Scientist: How does a binder cover exposed methionine, isoleucine and tryptophan on a helix while satisfying the charged groups around them? That is the problem at this site on UPF0551 protein C8orf38, mitochondrial, from Lygus hesperus.

The target sequence is: MILLRNFHLVPSRTCRSFSARSSPSPADYCINLVKQYDYENFLCTLLLPGNLRRAAFCIRAFNIEVSLIGDKITEENIGLMRYKWWNEALGGIYNEKSALKHPVVLELNKVIKEHKLLKRQFTRLITARSNSIPKTGFKTMTDMEAYAEESTSPVYYLILQAAGTNVLNVPTYL

The starting nanobody, numbered sequentially rather than by an antibody scheme, is: EVQLVESGGGLVQAGGSLRLSCVASGIDLDENITAWYRQPPGNERDWVATIWKKRTKYADSVKGRFTVSRDNAKNTLYLQMNSLEPEDTATYYCWDDFFDIWGQGTLVTVSS

Predicted starting complex, target first:
């Protein structure tokens, strides 16, 4: 179950209890996010070879950050601005002008450049959620299938691209 | 350290105006989504306004009366509150989306 942010009124969890010496690197932040919110894929990702494993954790951490926006049904007033924020964060990375300090953005900047990952796949993940289709129900089975495809397949395309497979020439690849 | 500190609350008569400030340290307000919330006495915390760069959004109850703004040089978020009503009485909080942190709050009391 994904429930990252609790917007309860007086926050009961505002302080991180990290020691000053143990602040996580961007890579460790991504690993911890996947471990916390997608434990099955955390275990599967540990099985990947070193360089691919780092890229996979980063890609999955991004997907988690975006998916958690959609799980906050009661905060639609902020959710649309969060989707725009992620789109602009990606734009900054691909235009080589990123100055953002968000750990996932910092890690994406390295991973995207190392593996030449396609911006389109990250954009698909954002767009799938920003349409808010799950909250209103799907009109047809085809609409539900399209949402499932757009919310999951780009993660696998990006991981395969990081492994050296050219996903531009293989539109469905698992 | 990342810290948000609100100020500018106080007692004001209905119809009056008040300007709240939120000074940030350890974060860049222009880079993050930030917001004002308020907690009326005995009630849950309510969203008031959100700002990121030049984008703003307001709760229906405050549209046209409140304005959120930012001074990047001072790393300070503002909430200009006009035409105050007794129902605006609350503790006002500044919030940062990325760190999920809150200020300590500043009390606004609107008397009739």
């Amino acid at each position: 179950m994904i429930l990252l942010r609790n917007f309860h009124l007086v926050p009961s969890r505002t302080c991180r209890s990290f020691s000053a010496r143990s602040s996580p690197s961007p890579a460790d932040y991504c690993i911890n996010l996947v471990k916390q919110y997608d434990y099955e894929n955390f275990l599967c990702t540990l099985l990947l070879p070193g360089n691919l494993r780092r890229a996979a954790f980063c890609i999955r951490a991004f997907n988690i950050e975006v998916s958690l926006i959609g799980d906050k049904i009661t905060e639609e007033n902020i959710g649309l601005m969060r989707y725009k924020w992620w789109n602009e964060a990606l734009g900054g990375i691909y235009n080589e002008k990123s100055a953002l300090k968000h750990p996932v953005v910092l890690e994406l900047n390295k991973v995207i450049k190392e593996h030449k990952l396609l911006k389109r796949q990250f954009t698909r993940l954002i767009t799938a959620r920003s349409n808010s289709i799950p909250k209103t129900g799907f009109k047809t089975m085809t609409d539900m299938e399209a949402y499932a495809e757009e919310s999951t397949s780009p993660v696998y395309y990006l991981i395969l691209q990081a492994a050296g497979t050219n996903v531009l020439n293989v539109p469905t690849y698992l | 350290e990342v810290q948000l500190v609100e100020s500018g609350g106080g007692l004001v008569q209905a119809g009056g105006s008040l300007r709240l400030s939120c000074v940030a340290s350890g974060i860049d307000l222009d880079e993050n989504i930030t917001a004002w919330y308020r907690q009326p006495p005995g009630n849950e915390r309510d969203w008031v306004a959100t700002i990121w760069k030049k984008r703003t959004k307001y709760a229906d109850s405050v549209k046209g009366r409140f304005t959120v703004s930012r001074d990047n040089a001072k790393n300070t978020l503002y909430l200009q509150m006009n035409s105050l009503e007794p129902e605006d009485t609350a503790t006002y909080y500044c919030w940062d989306d990325f760190f999920d942190i809150w200020g300590q709050g500043t009390l606004v009391t609107v008397s009739s």

Colleague: All structures and binding changes here are computed, not measured. Initially, binder I33 and W52 cover target M81 and W85, while binder W47 and W95 meet target I78. Salt bridges join binder K53 and R55 to target E88, D97 to target R82, and D100 to target R13.

Scientist: That is our template until a mutant beats it. Quick sanity check on T50M/F98D: gain, loss, or wash?

Colleague: A predicted wash. M50 in CDR2 keeps target M81 and adds N77 and I78. D98 in CDR3 trades packing against target H102 and P103 for hydrogen bonds to H102 and R21, but sits near the like charge of target E65. The R13 bridge also goes, so gains and costs may cancel.

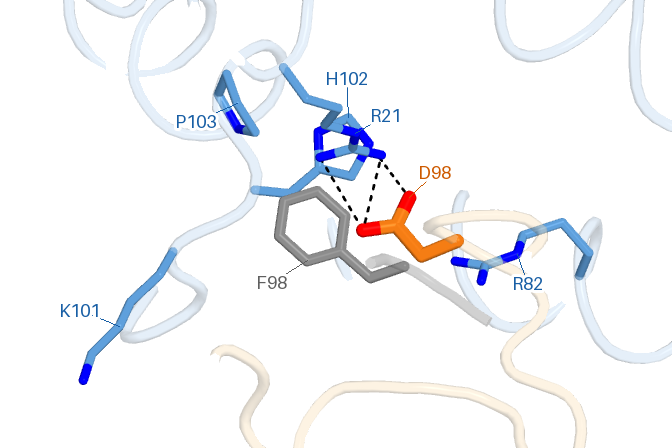
F98D near target R21, H102 and P103, with the old side chain gray, the new one orange and target residues blue. Each close-up shows one of several predicted models, with close polar atoms joined by dashes; the text goes by what most predictions agree on, which may be fewer bonds.

Scientist: Which direction does binding move with T50I/R55F?

Colleague: Nowhere; the prediction stays about flat. I50 adds target I78, and F55 in CDR2 lies against target M81 and K84. Both salt bridges to target E88 disappear, perhaps offsetting the added nonpolar contact.

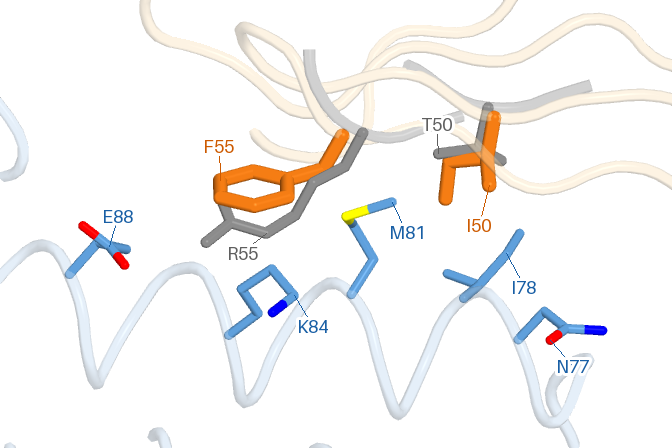
T50I/R55F beside target I78, M81, K84 and E88.

Scientist: How would you describe the impact of I33F/I51F?

Colleague: Strongly negative, the model suggests. I33 in CDR1 nestles among target M81, R82 and W85, whereas I51 in CDR2 only grazes M81. The rings may be too bulky, but the mutant has no reliable placement to confirm that.

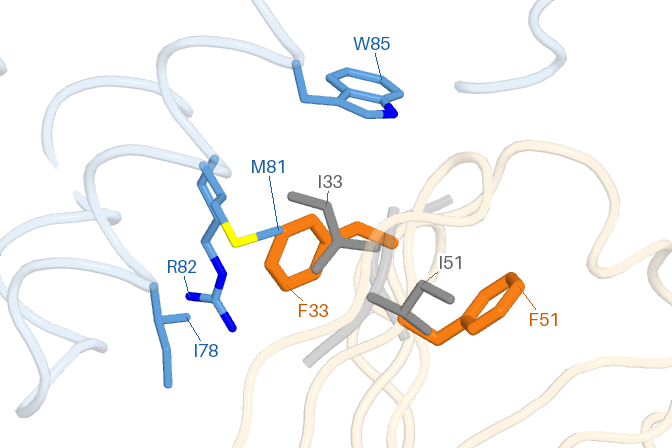
I33F/I51F with target M81, R82 and W85.

Scientist: Does W52F/D100H leave binding unchanged?

Colleague: No, predicted binding falls sharply. The replacements shrink the CDR2 ring spanning target M81, K84, W85 and E88, and remove the CDR3 charge paired with target R13. The resulting geometry is uncertain, and neither can be blamed alone.

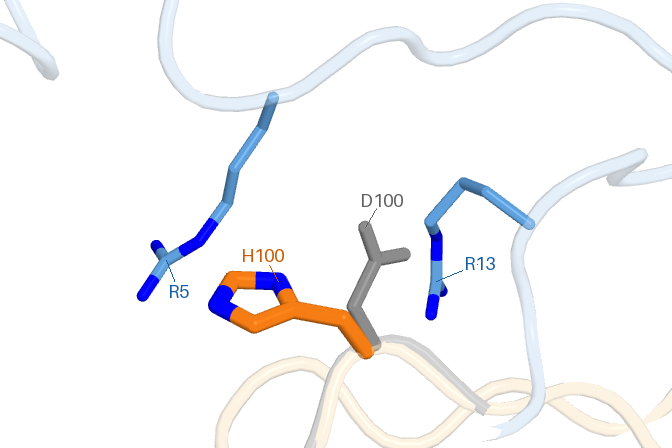
D100H overlaid on the template's pose, near target R5 and R13.

Scientist: Gain, loss, or wash for I33L/W52V?

Colleague: A large predicted loss, with no dependable binding arrangement. Both original residues cover target M81 and W85. Leucine branches differently and valine is much smaller than tryptophan, so that shared cover probably suffers.

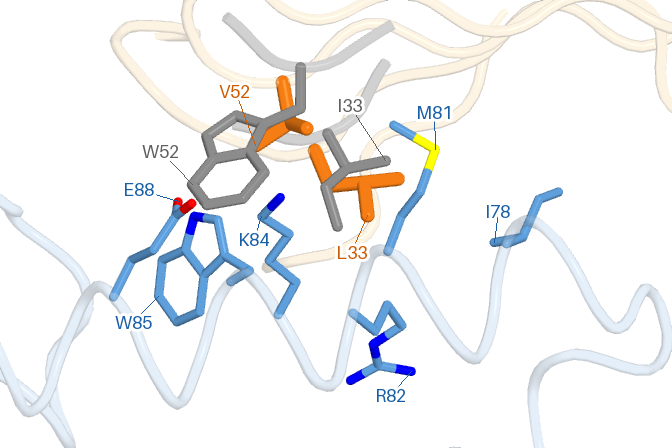
I33L/W52V with target M81, R82, W85 and E88.

Scientist: Which way does T50I/F98Q move binding?

Colleague: Downward, in the prediction. I50 again reaches target I78. Q98 touches target H102 and hydrogen-bonds to the K101 backbone, but contact with target P103 and the R13 bridge are lost. The new contacts apparently fail to compensate.

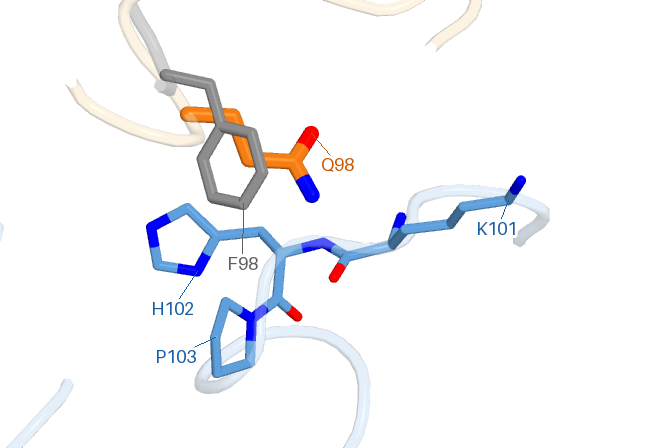
F98Q beside target K101, H102 and P103.

Scientist: What is the impact of W95F/F98Y?

Colleague: Negative, by the model's estimate. The smaller F95 in CDR3 loses target I78, plausibly uncovering nonpolar surface. Y98 keeps target H102 and exchanges P103 for F18. As the binder shifts, its W47 gains target E75 and the R13 bridge breaks.

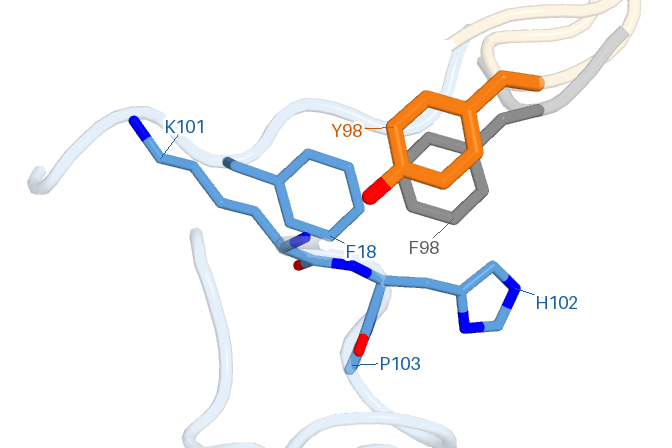
F98Y with target F18, H102 and P103.

Scientist: Does F99N/I101V leave binding unchanged?

Colleague: Yes, essentially, as modelled. Neither CDR3 position holds a lasting target contact before or after. Binder W47 gains target E75 and the R13 bridge breaks here too, suggesting that bridge is dispensable.

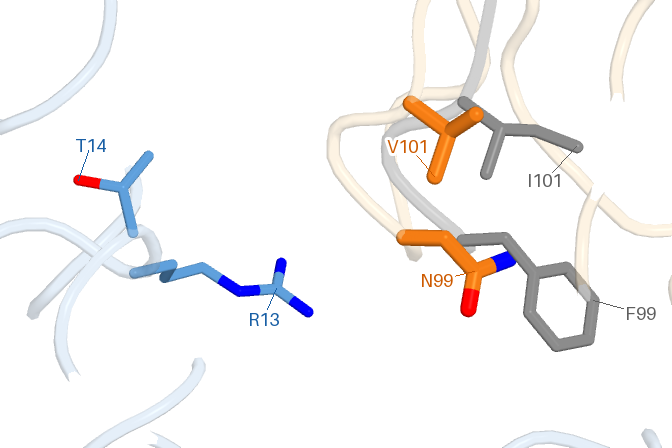
F99N/I101V with target R13 and T14.

Scientist: Quick check on K57V/D97E: gain, loss, or wash?

Colleague: A computed wash. V57 in CDR2 still touches target N77, and the longer acid E97 in CDR3 still pairs with target R82, which may explain the tolerance. Binder W47 trades target N77 for E75, and the R13 bridge goes.

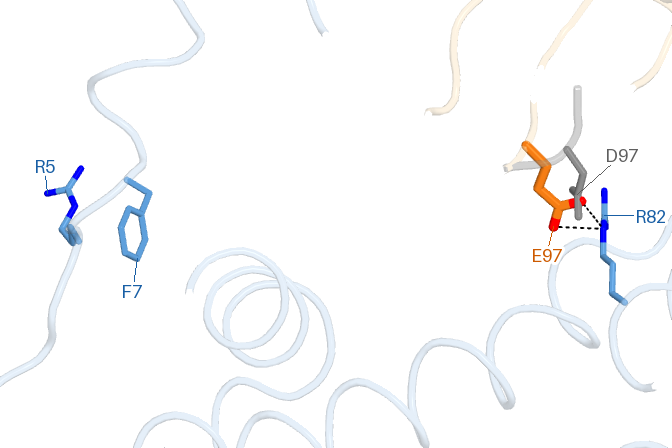
D97E near target R5, F7 and R82.

Scientist: Where does binding go with W52I/D97G?

Colleague: Steeply downward, the model predicts, and it cannot place the mutant with confidence. Isoleucine lacks the broad ring that lies across the target helix, and glycine cannot form the salt bridge to target R82. Either could be costly.

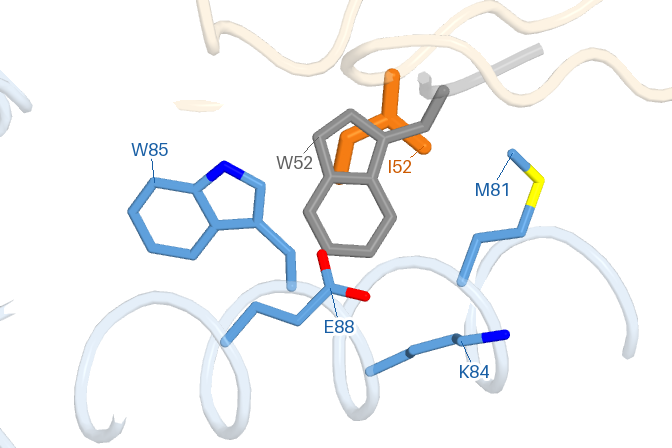
W52I with target M81, K84, W85 and E88.

Scientist: How would you describe the effect of I33V/K57E?

Colleague: Very negative, going by the prediction. Valine shortens the side chain among target M81, R82 and W85, while glutamate reverses the charge beside target N77. With no trustworthy structure, the cause stays open.

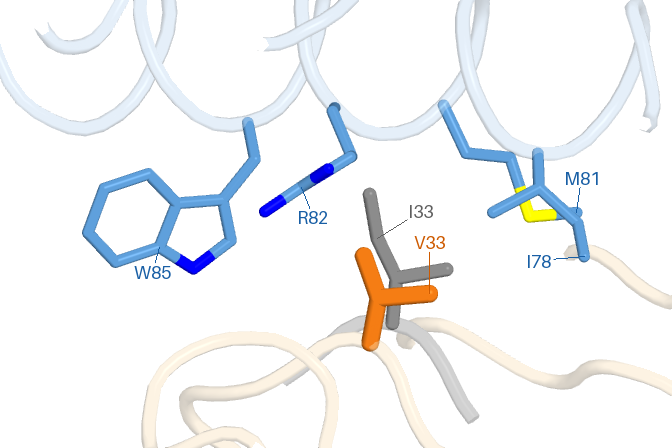
I33V with target M81, R82 and W85.

Scientist: Is binding unchanged by W52Y/K57H?

Colleague: No, it is expected to go down. Y52 hydrogen-bonds to target E88 and keeps W85, but gives up M81 and K84. Although binder H57 picks up target M81, the pair seems a poor substitute for tryptophan's breadth.

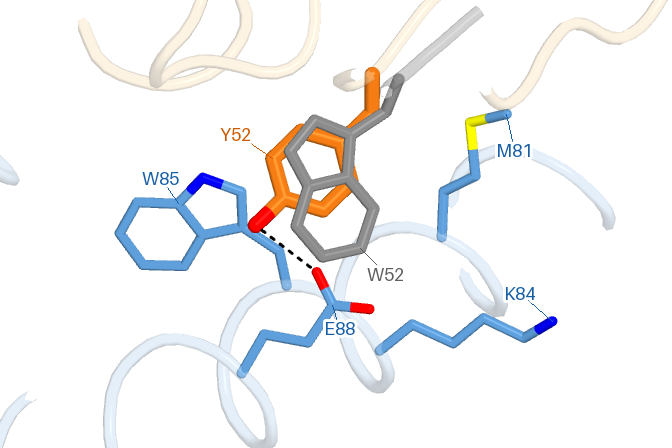
W52Y beside target M81, K84, W85 and E88.

Scientist: And T50N/R55Y: gain, loss, or wash?

Colleague: A large predicted gain, and this becomes the template. N50 keeps target M81, adds I78 and hydrogen-bonds to the N77 backbone. Y55 rests against target K84 and E88, with a hydrogen bond to E88 replacing the salt bridge. Binder E31 gains target K101, W47 gains target E75, and the R13 bridge goes. Compared with T50I/R55F, packing combined with hydrogen bonding looks helpful, though neither replacement is isolated.

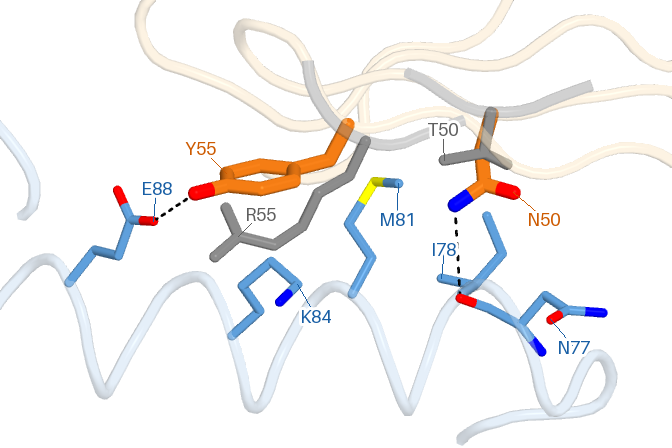
T50N/R55Y with target N77, I78, M81, K84 and E88.

Scientist: From that template, which direction does E31D/I33D take binding?

Colleague: Far downward, as computed, with no credible docking. E31 in CDR1 contacts target W85, L100 and K101, and the shorter aspartate may not reach that loop. D33 puts a charge against the nonpolar target M81 and W85, probably an expensive place to shed water.

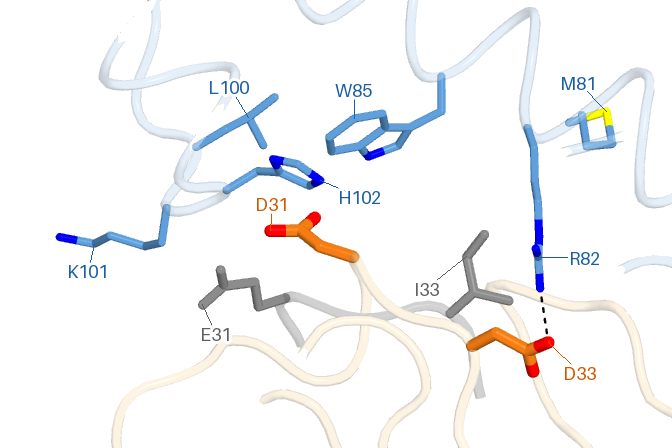
E31D/I33D with target M81, W85, L100 and K101.

Scientist: What impact does G26R/Y55G have?

Colleague: A strongly negative one is predicted. G26 in CDR1 has no stable target contact, while Y55G removes the ring and hydroxyl that engage target K84 and E88. That makes Y55G the likelier cause, but the mutant's placement is unresolved.

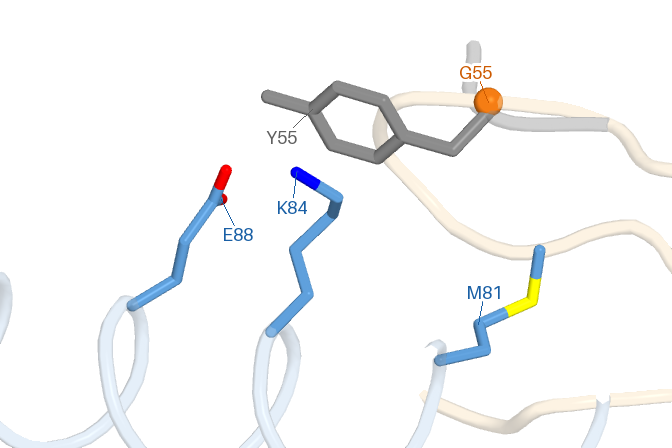
Y55G overlaid on the template's pose, near target M81, K84 and E88.

Scientist: Does K53R/F98K leave binding unchanged?

Colleague: No, predicted binding goes up, and both replacements join the template. R53 in CDR2 gives up the bridge to target E88 and merely brushes L100. K98 lets go of target H102 and P103. Binder W52 gains target L100, which may help, but the contacts do not readily explain the improvement.

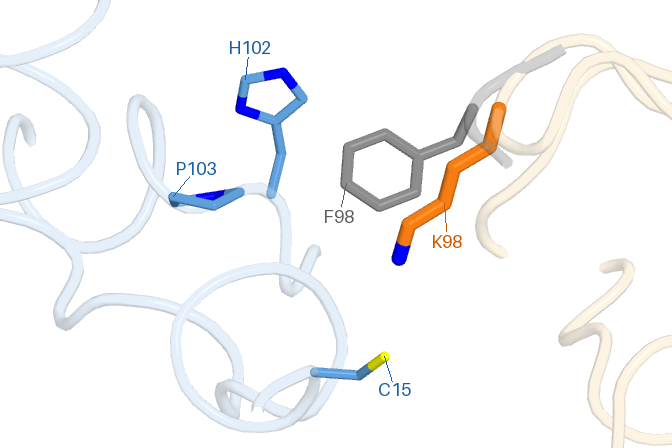
F98K with target C15, H102 and P103.

Scientist: Sanity check on E31A/A35M: gain, loss, or wash?

Colleague: A large computed loss. A31 keeps its backbone hydrogen bond to target W85 but loses L100, K101 and H102. M35 in CDR1 meets target I78 while binder W47 loses it. Those losses seem to outweigh a new bridge from binder R53 to target E88.

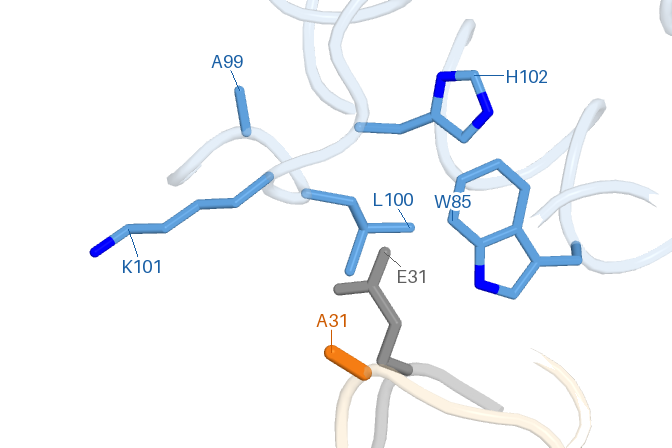
E31A near target W85, L100, K101 and H102.

Scientist: Which way does binding move with N50W/Y55W?

Colleague: Sharply downward, in the model. W50 still touches target I78 and M81, and W55 target K84 and E88, but their hydrogen bonds to N77 and E88 are gone. Binder W47 loses target I78, although K57 gains a hydrogen bond to target N77. Bulk apparently cannot replace well-placed polar groups.

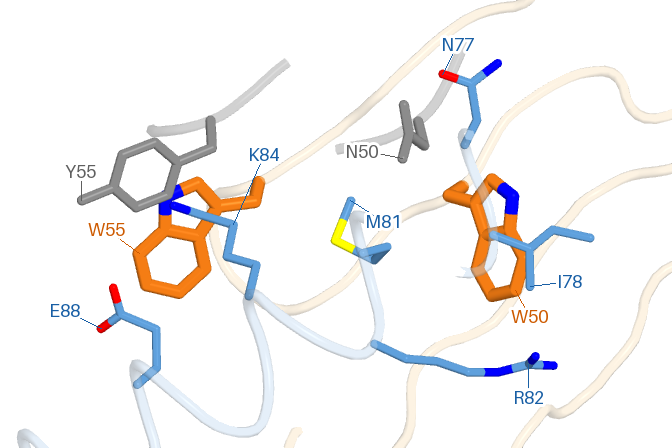
N50W/Y55W with target N77, I78, M81, K84 and E88.

Scientist: Which design is best overall?

Colleague: The one carrying T50N/K53R/R55Y/F98K, predicted to bind far better than the start, with a confidently modelled interface.

Its sequence is: EVQLVESGGGLVQAGGSLRLSCVASGIDLDENITAWYRQPPGNERDWVANIWRKYTKYADSVKGRFTVSRDNAKNTLYLQMNSLEPEDTATYYCWDDKFDIWGQGTLVTVSS

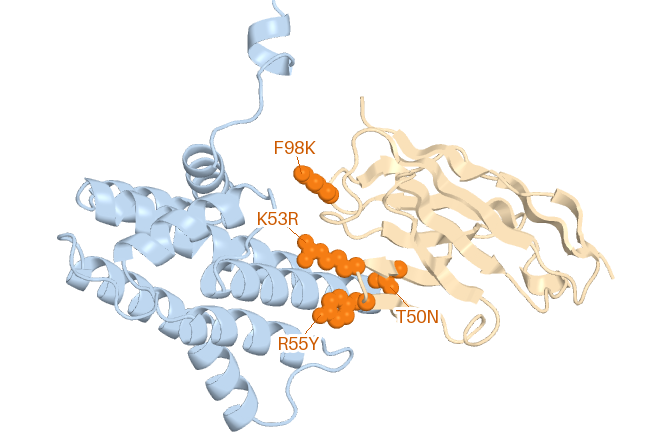
The whole final complex, with the target pale blue, the binder pale orange and the T50N/K53R/R55Y/F98K side chains as orange spheres.

Scientist: So what does this target want from a binder?

Colleague: The predictions favor nonpolar cover for the helix: binder I33 and the broad ring of W52 over target M81 and W85, and binder W47 and W95 against target I78. Around that, they favor side chains that both pack and hydrogen-bond: a small amide at 50 for the target N77 backbone, tyrosine at 55 for target E88, and glutamate at 31 for the target backbone at K101 and H102. Either acid at 97 can pair with target R82, while the R13 bridge and a ring at binder 98 appear optional.

They disfavor mutants that shrink binder W52 or W95, alter I33, shorten E31, strip Y55, or put tryptophan at both 50 and 55. Because the replacements come in pairs, each preference at a single position remains an inference.